# Mutating a minibinder against SutR

The target was the HTH-type transcriptional regulator SutR, from Actinomycetota.

Target sequence: MAAHQNPDRSDDVALRVGHRIRRLREARGLSLSALAARAGVGKGLLSELEAGRRNPTLASLYALAGPLRVPLADLLGDEPGSVVDGDGARSRLLEVRTEDDGTTVEVYTLEHDPGVARRSPAHAPGVVEHLVTTRGRFRVVRHAPAGDEVYEAAVGQHVAWTSDVAHSYEAGPDGATAVLVITTPRA

Starting binder sequence: MSKKEEKKLEELLKEAEELIKELEKLEDELEEPEVEAGVSDSLKEAFKIAKDLYKIAKKQKNKKLALEIMEIAVIQLRFVKEQYKKKK

Folding the sequences together gives this model.
């Protein structure tokens, strides 16, 4: 099958991701409840994710990646073309690489339905995210302790932020697409 | 991938290469605005990201995915060129 763009590829991703989350959790000796608490996610949500009954989002995967001490790409598998799709937002992994200094670089495309906002939890210290809007516009908010920092990114505009606080991306009324680059320093 | 999509990919690859060559000659002239609290509007950074997308697209085994990435790269390269013209 040419593109291997199976209509059920989201379900295939959910099963792979769920199995990987469970394996990593068990390897770390964490109960379902312990991981859910550390990740700040509901125990029911985590149970459904591990069973592959719920499609993951980037936000949920990042919430789990920290306590599991792995890059997001480890949860997705390293193959370009992997897609995370849910709640009106779709992310596609284009590349994962490690620079000479140990920095991991992950490159994604994002696609948000009209008006869809996705919140991502704080990432590890030193993580920097870059977003370049390719269609529509994104409104990026850093939820800093001193108050929200709001930035707009119209087509072609680049925004970059340290993602050590919670942050969100909201598509404008016509929807939006972007490239997202995430740099994670060596632990 | 259809013959039409293959031709499109070839055309976009040529355009991306020409745009990159042109913009690399101007790279020292691209302005670096001051970064506001976690936000950057740097044409140099936008160009760097577009070049990265071009490289990623060229090495993709999946040619349909390569086409999608190359379209994004070219759109961004055109944007950088147009913004540079406006600032001149």
């Amino acid at each position: 099958m040419a593109a291997h763009q199976n209509p059920d590829r989201s379900d295939d991703v959910a099963l792979r991701v769920g199995h990987r989350i469970r394996r990593l959790r068990e390897a770390r000796g964490l109960s379902l409840s312990a991981l859910a608490a550390r990740a700040g996610v509901g125990k029911g949500l985590l149970s459904e994710l591990e069973a592959g009954r719920r499609n993951p989002t980037l936000a949920s995967l990042y919430a789990l990646a920290g306590p599991l001490r792995v890059p997001l790409a480890d949860l997705l598998g390293d193959e370009p073309g992997s897609v995370v799709d849910g709640d009106g937002a779709r992310s596609r992994l284009l590349e994962v690489r490690t620079e000479d200094d140990g920095t991991t670089v992950e490159v994604y495309t994002l696609e948000h339905d009209p008006g869809v906002a996705r919140r991502s939890p704080a990432h590890a210290p030193g993580v920097v995210e870059h977003l370049v809007t390719t269609r529509g516009r994104f409104r990026v908010v850093r939820h800093a302790p001193a108050g929200d920092e709001v930035y707009e990114a119209a087509v072609g505009q680049h925004v970059a932020w340290t993602s050590d606080v919670a942050h969100s991306y909201e598509a404008g009324p016509d929807g939006a697409t972007a490239v997202l680059v995430i740099t994670t320093p060596r632990a | 991938m259809s013959k039409k999509e293959e031709k499109k990919l070839e055309e976009l690859l040529k355009e991306a290469e020409e745009l990159i060559k042109e913009l690399e000659k101007l790279e020292d002239e691209l302005e670096e605005p001051e970064v506001e609290a976690g936000v950057s509007d740097s044409l140099k950074e936008a160009f760097k990201i577009a070049k990265d997308l071009y490289k990623i697209a060229k090495k993709q085994k999946n040619k349909k995915l390569a086409l999608e990435i190359m379209e994004i790269a070219v759109i961004q390269l055109r944007f950088v060129k147009e913004q540079y013209k406006k600032k001149k």

Every structure and outcome here was a computer prediction, with nothing measured in a lab.

## Design 1: Asn62Tyr

The Asn62Tyr variant was predicted to roughly match the incumbent, the best design so far, which at this point was the starting binder. Asn62 sat in a binder loop without lasting contact with the target, and the larger tyrosine found no steady partner either. The mutation was not kept.

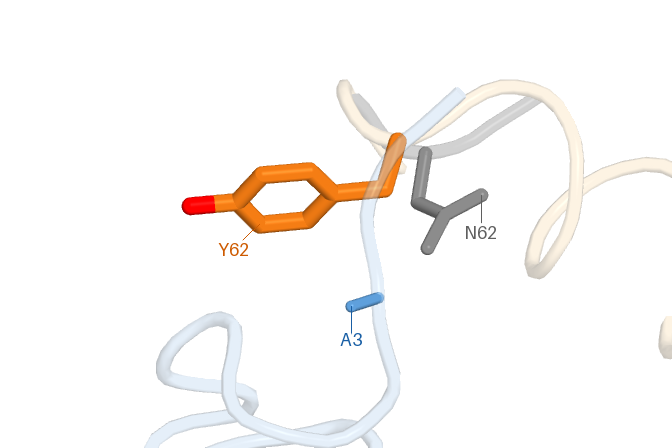
Asn62Tyr, with the old side chain in gray, the new one in orange and target Ala3 in blue. Dashes in these pictures mark polar contacts in a single prediction; a bond that most other predictions lack is treated as absent in the text.

## Design 2: Ile56Trp and Ile75Tyr

With Ile56Trp and Ile75Tyr, the modeled interaction with the target suffered. Ile56, in the binder's second helix, had rested against target Glu95 and Val107, while Ile75, in the third, had only grazed target Thr134. The variant could not be placed reliably on the target. Either aromatic ring may have been too bulky, but the pair left their effects entangled, and both were dropped.

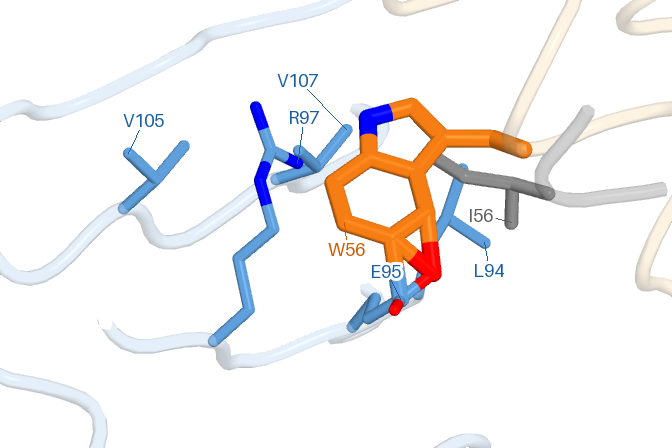
Ile56Trp with target Leu94, Glu95, Arg97 and Val107.

## Design 3: Asn62Leu

Introducing Asn62Leu led to looser predicted binding. The binder's position became uncertain, although the original loop asparagine had no stable target contact to lose. Tyrosine had been tolerated here, and the contacts did not explain why leucine fared worse. Asn62 stayed.

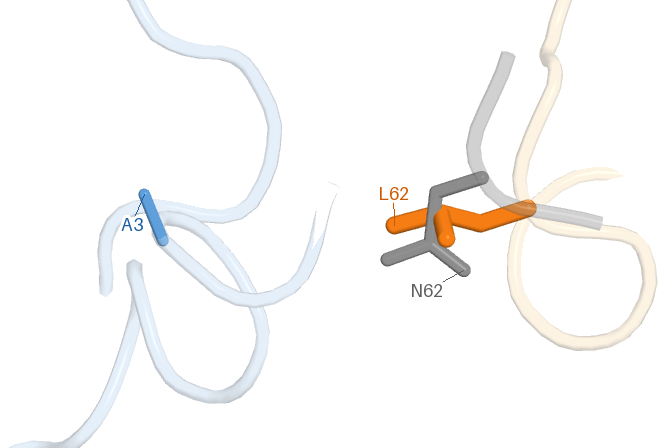
Asn62Leu with target Ala3.

## Design 4: Glu68Trp

Modeling suggested that, with Glu68Trp, the binder lost affinity for the target. Glu68, in the third helix, had formed a salt bridge with target Arg92, and the variant had no well-defined binding arrangement. Tryptophan can stack against arginine, but here that apparently could not replace the attraction between opposite charges. The glutamate was retained.

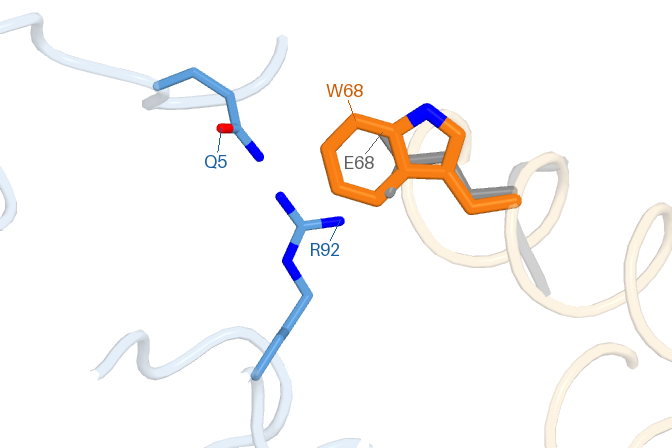
Glu68Trp, laid onto the incumbent's pose, with target Gln5 and Arg92.

## Design 5: Leu53Arg

The Leu53Arg variant was expected to bind less tightly than the incumbent. Leu53, in the second helix, had made a hydrophobic contact with target Val179, and no dependable complex emerged with arginine there. Burying a charge without a partner is costly, which probably made arginine a poor neighbor for the valine. The mutation was discarded.

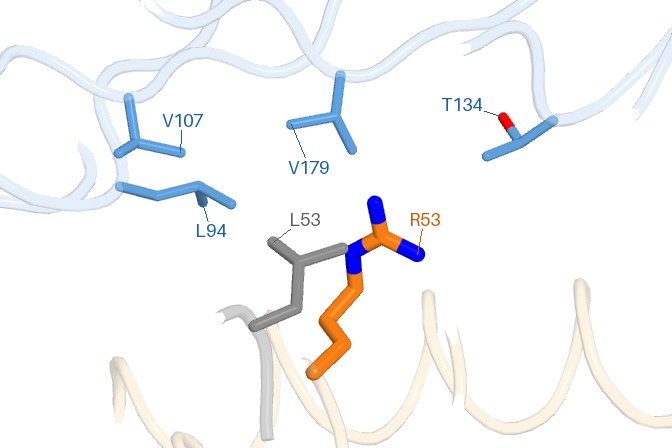
Leu53Arg with target Leu94, Val107, Thr134 and Val179.

## Design 6: Ile56Ala

Ile56Ala underperformed the incumbent in the predictions and was set aside. The binder's isoleucine had reached target Glu95 and Val107, whereas the alanine variant's placement was unclear. A lone methyl group was probably too short to cover the same surface.

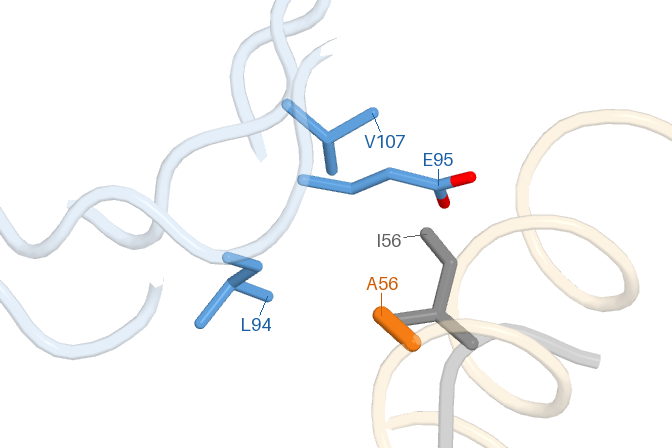
Ile56Ala with target Leu94, Glu95 and Val107.

## Design 7: Glu68Leu

The computed interaction between the target and the Glu68Leu variant weakened. Leucine could not preserve the salt bridge to target Arg92, and no clear binding mode took shape. Because leucine is much closer to glutamate in size than tryptophan is, the two results pointed toward lost charge more than added bulk. Glu68 again stayed.

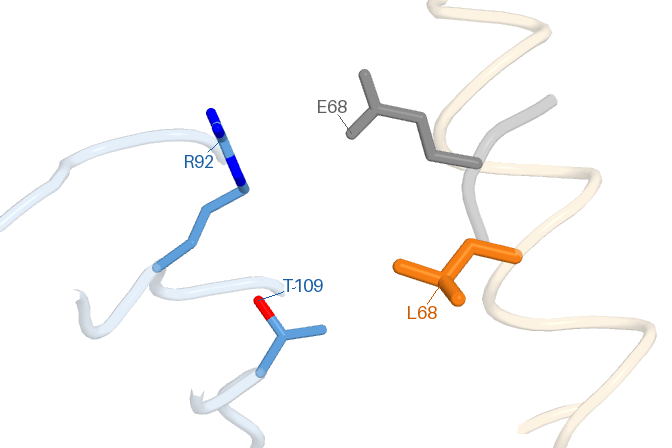
Glu68Leu with target Arg92 and Thr109.

## Design 8: Ile56Arg

When Ile56Arg was introduced, predicted binding loosened. Arginine might in principle have paired with target Glu95, but the complex was too uncertain to support that, and isoleucine's other partner, target Val107, was nonpolar. Together with the alanine and, less cleanly, the tryptophan result, this suggested that position 56 suited a medium-sized hydrophobic side chain. The starting binder remained the incumbent.

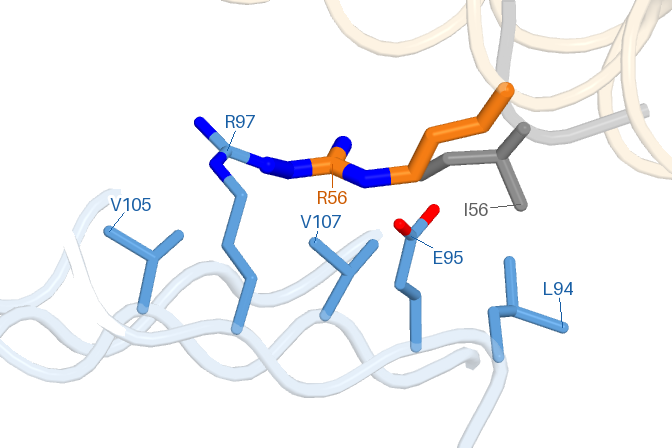
Ile56Arg with target Leu94, Glu95, Arg97 and Val107.

## Design 9: Gln76Leu

Modeling suggested that, with Gln76Leu, the binder gained a great deal of affinity. Gln76, in the third helix, had leaned on target Val132. Leucine kept that contact and added target Thr134. Glutamine's amide needs hydrogen-bond partners that a valine side chain cannot supply, so a nonpolar residue of similar size probably suited this strand better.

The change also reached beyond its own site. Binder Gly38 and Asp41 gained backbone-to-backbone hydrogen bonds with target Ala160 and His158, respectively, and binder Ile49 came against target Val179, while binder Val39 lost its contact with target Tyr151. This design became the incumbent.

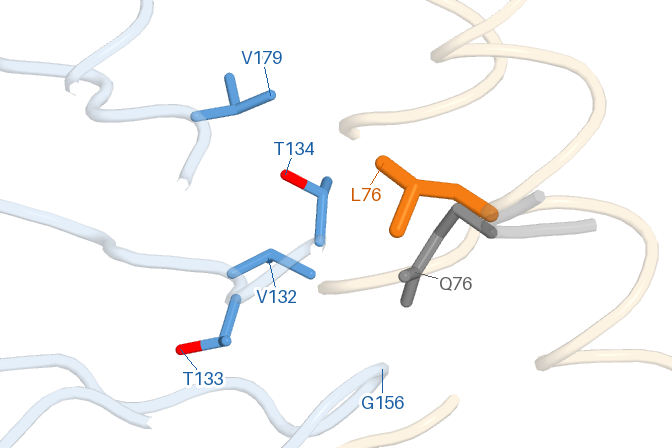
Gln76Leu with target Val132, Thr133, Thr134, Gly156 and Val179.

## Design 10: Ala46Tyr

The Ala46Tyr variant was expected to bind far less tightly than the new incumbent. Ala46, in the second helix, had lightly brushed target Val132, Gly156 and His158, and with tyrosine the binder found no convincing fit. Those light contacts may have marked a narrow gap with no room for a ring. Alanine was kept.

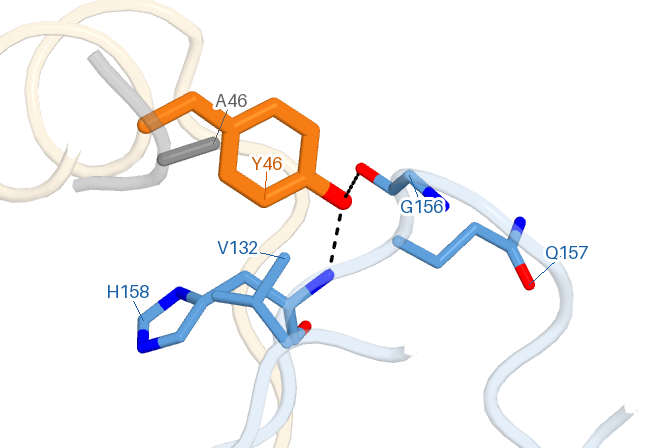
Ala46Tyr with target Val132, Gly156, Gln157 and His158.

## Design 11: Glu45Asp and Leu76Tyr

Glu45Asp with Leu76Tyr fell far below the incumbent in predicted binding. Glu45, in the second helix, had lain against target His158, and binder Leu76 against target Val132 and Thr134. The new contacts could not be established. Aspartate may have been too short, or tyrosine too large for leucine's niche, but neither was tested alone and neither was kept.

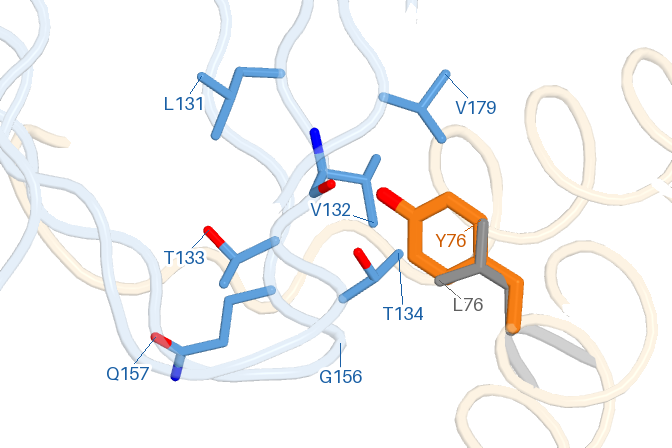
Leu76Tyr, laid onto the incumbent's pose, with target Val132, Thr134, Gly156 and Val179.

## Design 12: Leu65Val and Glu68Gln

With Leu65Val and Glu68Gln, the predicted interaction suffered badly. In the third helix, Leu65 had touched Pro80 in a target loop, and Glu68 had paired with target Arg92. The variant lacked a reliable placement and was dropped. Glutamine keeps glutamate's shape without its charge, so the loss fitted the earlier results at position 68, though shortening Leu65 could also have contributed.

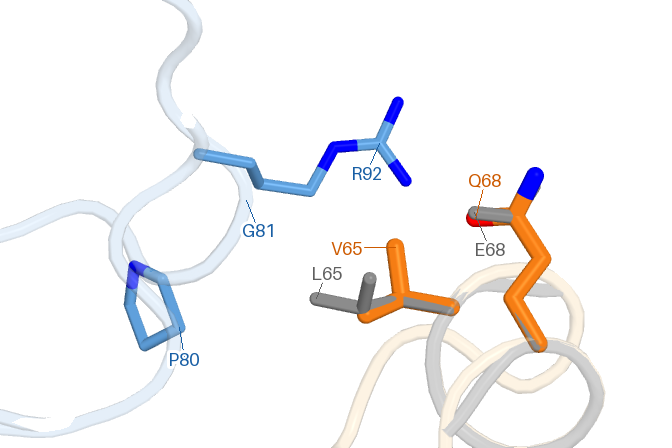
Leu65Val and Glu68Gln, laid onto the incumbent's pose, with target Pro80, Gly81 and Arg92.

## Design 13: Asp52Trp and Leu65Gln

Introducing Asp52Trp and Leu65Gln gave much looser predicted binding. Asp52, in the second helix, had formed a salt bridge with target Arg97, despite lying near the like-charged target Glu95. Tryptophan removed that charge, while glutamine put a polar group where leucine had met target Pro80. Either could have mattered, and the variant's geometry was too doubtful to tell. Both were discarded.

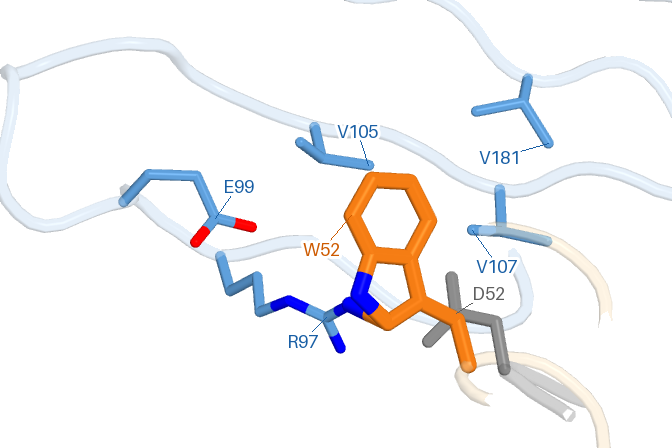
Asp52Trp with target Arg97, Glu99, Val105, Val107 and Val181.

## Design 14: Ile49Asn

According to the modeling, Ile49Asn cost the binder much of its affinity. In the incumbent, Ile49 of the second helix nestled among target Val132, Val179 and Val181. The variant had no settled position on the target. A shorter, polar asparagine would probably fill this greasy patch poorly and give up its bonds to water for little return, so Ile49 stayed.

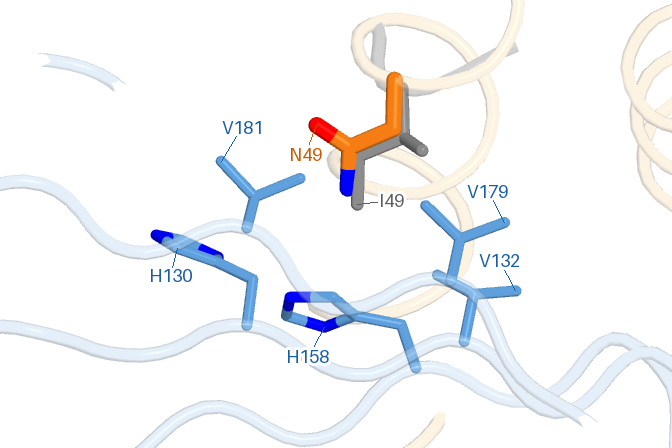
Ile49Asn, laid onto the incumbent's pose, with target His130, Val132, Val179 and Val181.

## Design 15: Lys44Leu and Lys55Arg

The variant carrying Lys44Leu and Lys55Arg was expected to bind more tightly than the incumbent. Neither second-helix lysine had engaged the target consistently, and Leu44 did not either. Arg55, however, formed a salt bridge with target Glu95, although it also approached the positive target Arg97.

Arginine's longer reach and broad charged tip offered a plausible explanation, but no design separated its effect from that of Leu44. Both mutations joined Gln76Leu in the new incumbent.

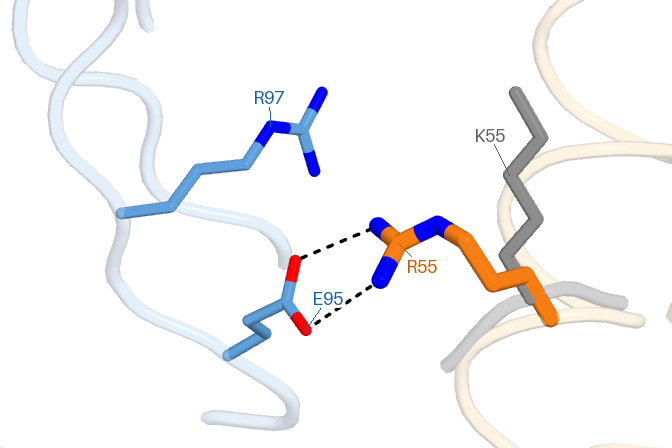
Lys55Arg with target Glu95 and Arg97.

## Design 16: Phe79Ala

Phe79Ala outperformed the incumbent in the predictions. Phe79, in the third helix, had covered target Val155 and Gly156, and alanine kept only the Val155 contact. Elsewhere, binder Val39 regained target Tyr151, while binder Asp41 lost its backbone hydrogen bond to target His158.

The ring may have been slightly crowded, so that trimming it let the binder settle differently, though the contacts alone did not establish this. The mutation was carried forward.

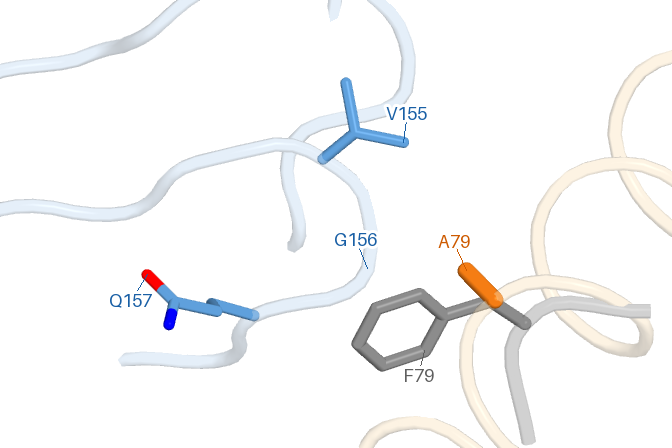
Phe79Ala with target Val155, Gly156 and Gln157.

## Design 17: Ser42Tyr and Ala46Thr

With Ser42Tyr and Ala46Thr, the modeled interaction deteriorated sharply. Both original second-helix residues had only skimmed the target. Now Tyr42 pressed against target His158 and Thr46 hydrogen-bonded to it, but farther along the helix, Leu53 lost target Val179 and Ile56 lost target Val107.

Added bulk at one end may have levered the helix away from its hydrophobic contacts. That would agree with Ala46Tyr, although the two mutations here could not be judged separately. Neither was kept.

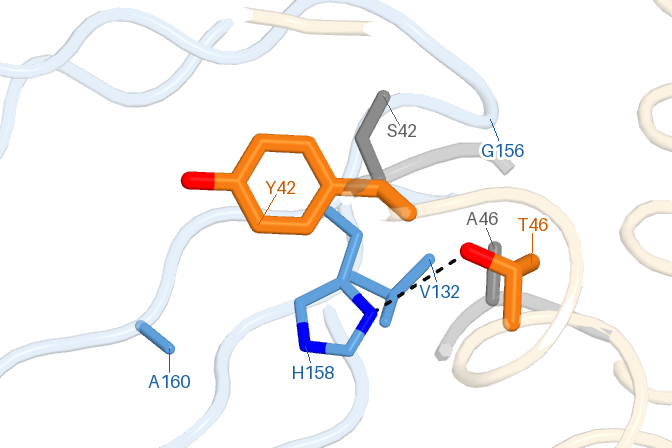
Ser42Tyr and Ala46Thr with target Val132, Gly156, His158 and Ala160.

## Lys44Leu, Lys55Arg, Gln76Leu and Phe79Ala together

The best overall was design 16, which carried these four mutations and was predicted to bind far better than the starting binder.

Final binder sequence: MSKKEEKKLEELLKEAEELIKELEKLEDELEEPEVEAGVSDSLLEAFKIAKDLYRIAKKQKNKKLALEIMEIAVILLRAVKEQYKKKK

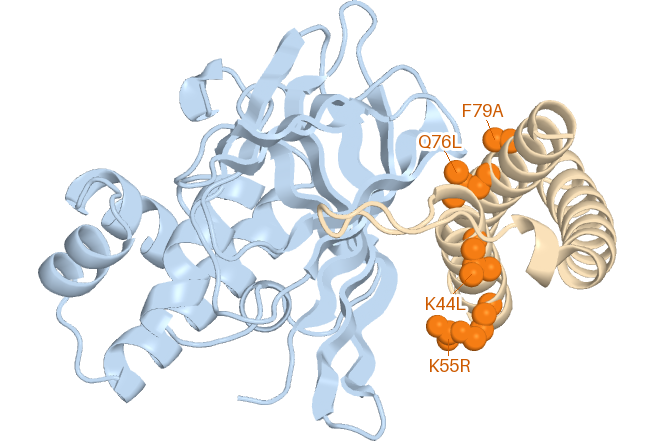
The final complex, with the target in pale blue, the binder in pale orange and the side chains changed by Lys44Leu, Lys55Arg, Gln76Leu and Phe79Ala as orange spheres.

## What SutR wanted from a binder

The predictions favored two helices laying medium-sized hydrophobic side chains across the target's strands. Binder Ile49, Leu53 and Ile56 covered target Val107, Val132, Val179 and Val181, and binder Ile69, never varied, met target Leu94. Leucine at binder position 76, against target Val132 and Thr134, gave the largest predicted gain.

Around that core, they favored complementary charges: acidic binder residues at 52 and 68 for target Arg97 and Arg92, and binder Arg55 and Lys59 for target Glu95. Of these, only position 68 was tested alone. Small side chains were preferred at binder positions 46 and 79.

The changes to avoid, by these predictions, were putting polar or charged residues in the hydrophobic core, shrinking Ile56, removing the charge of Glu68 and adding bulk near target His158, even when that bulk made new contacts of its own.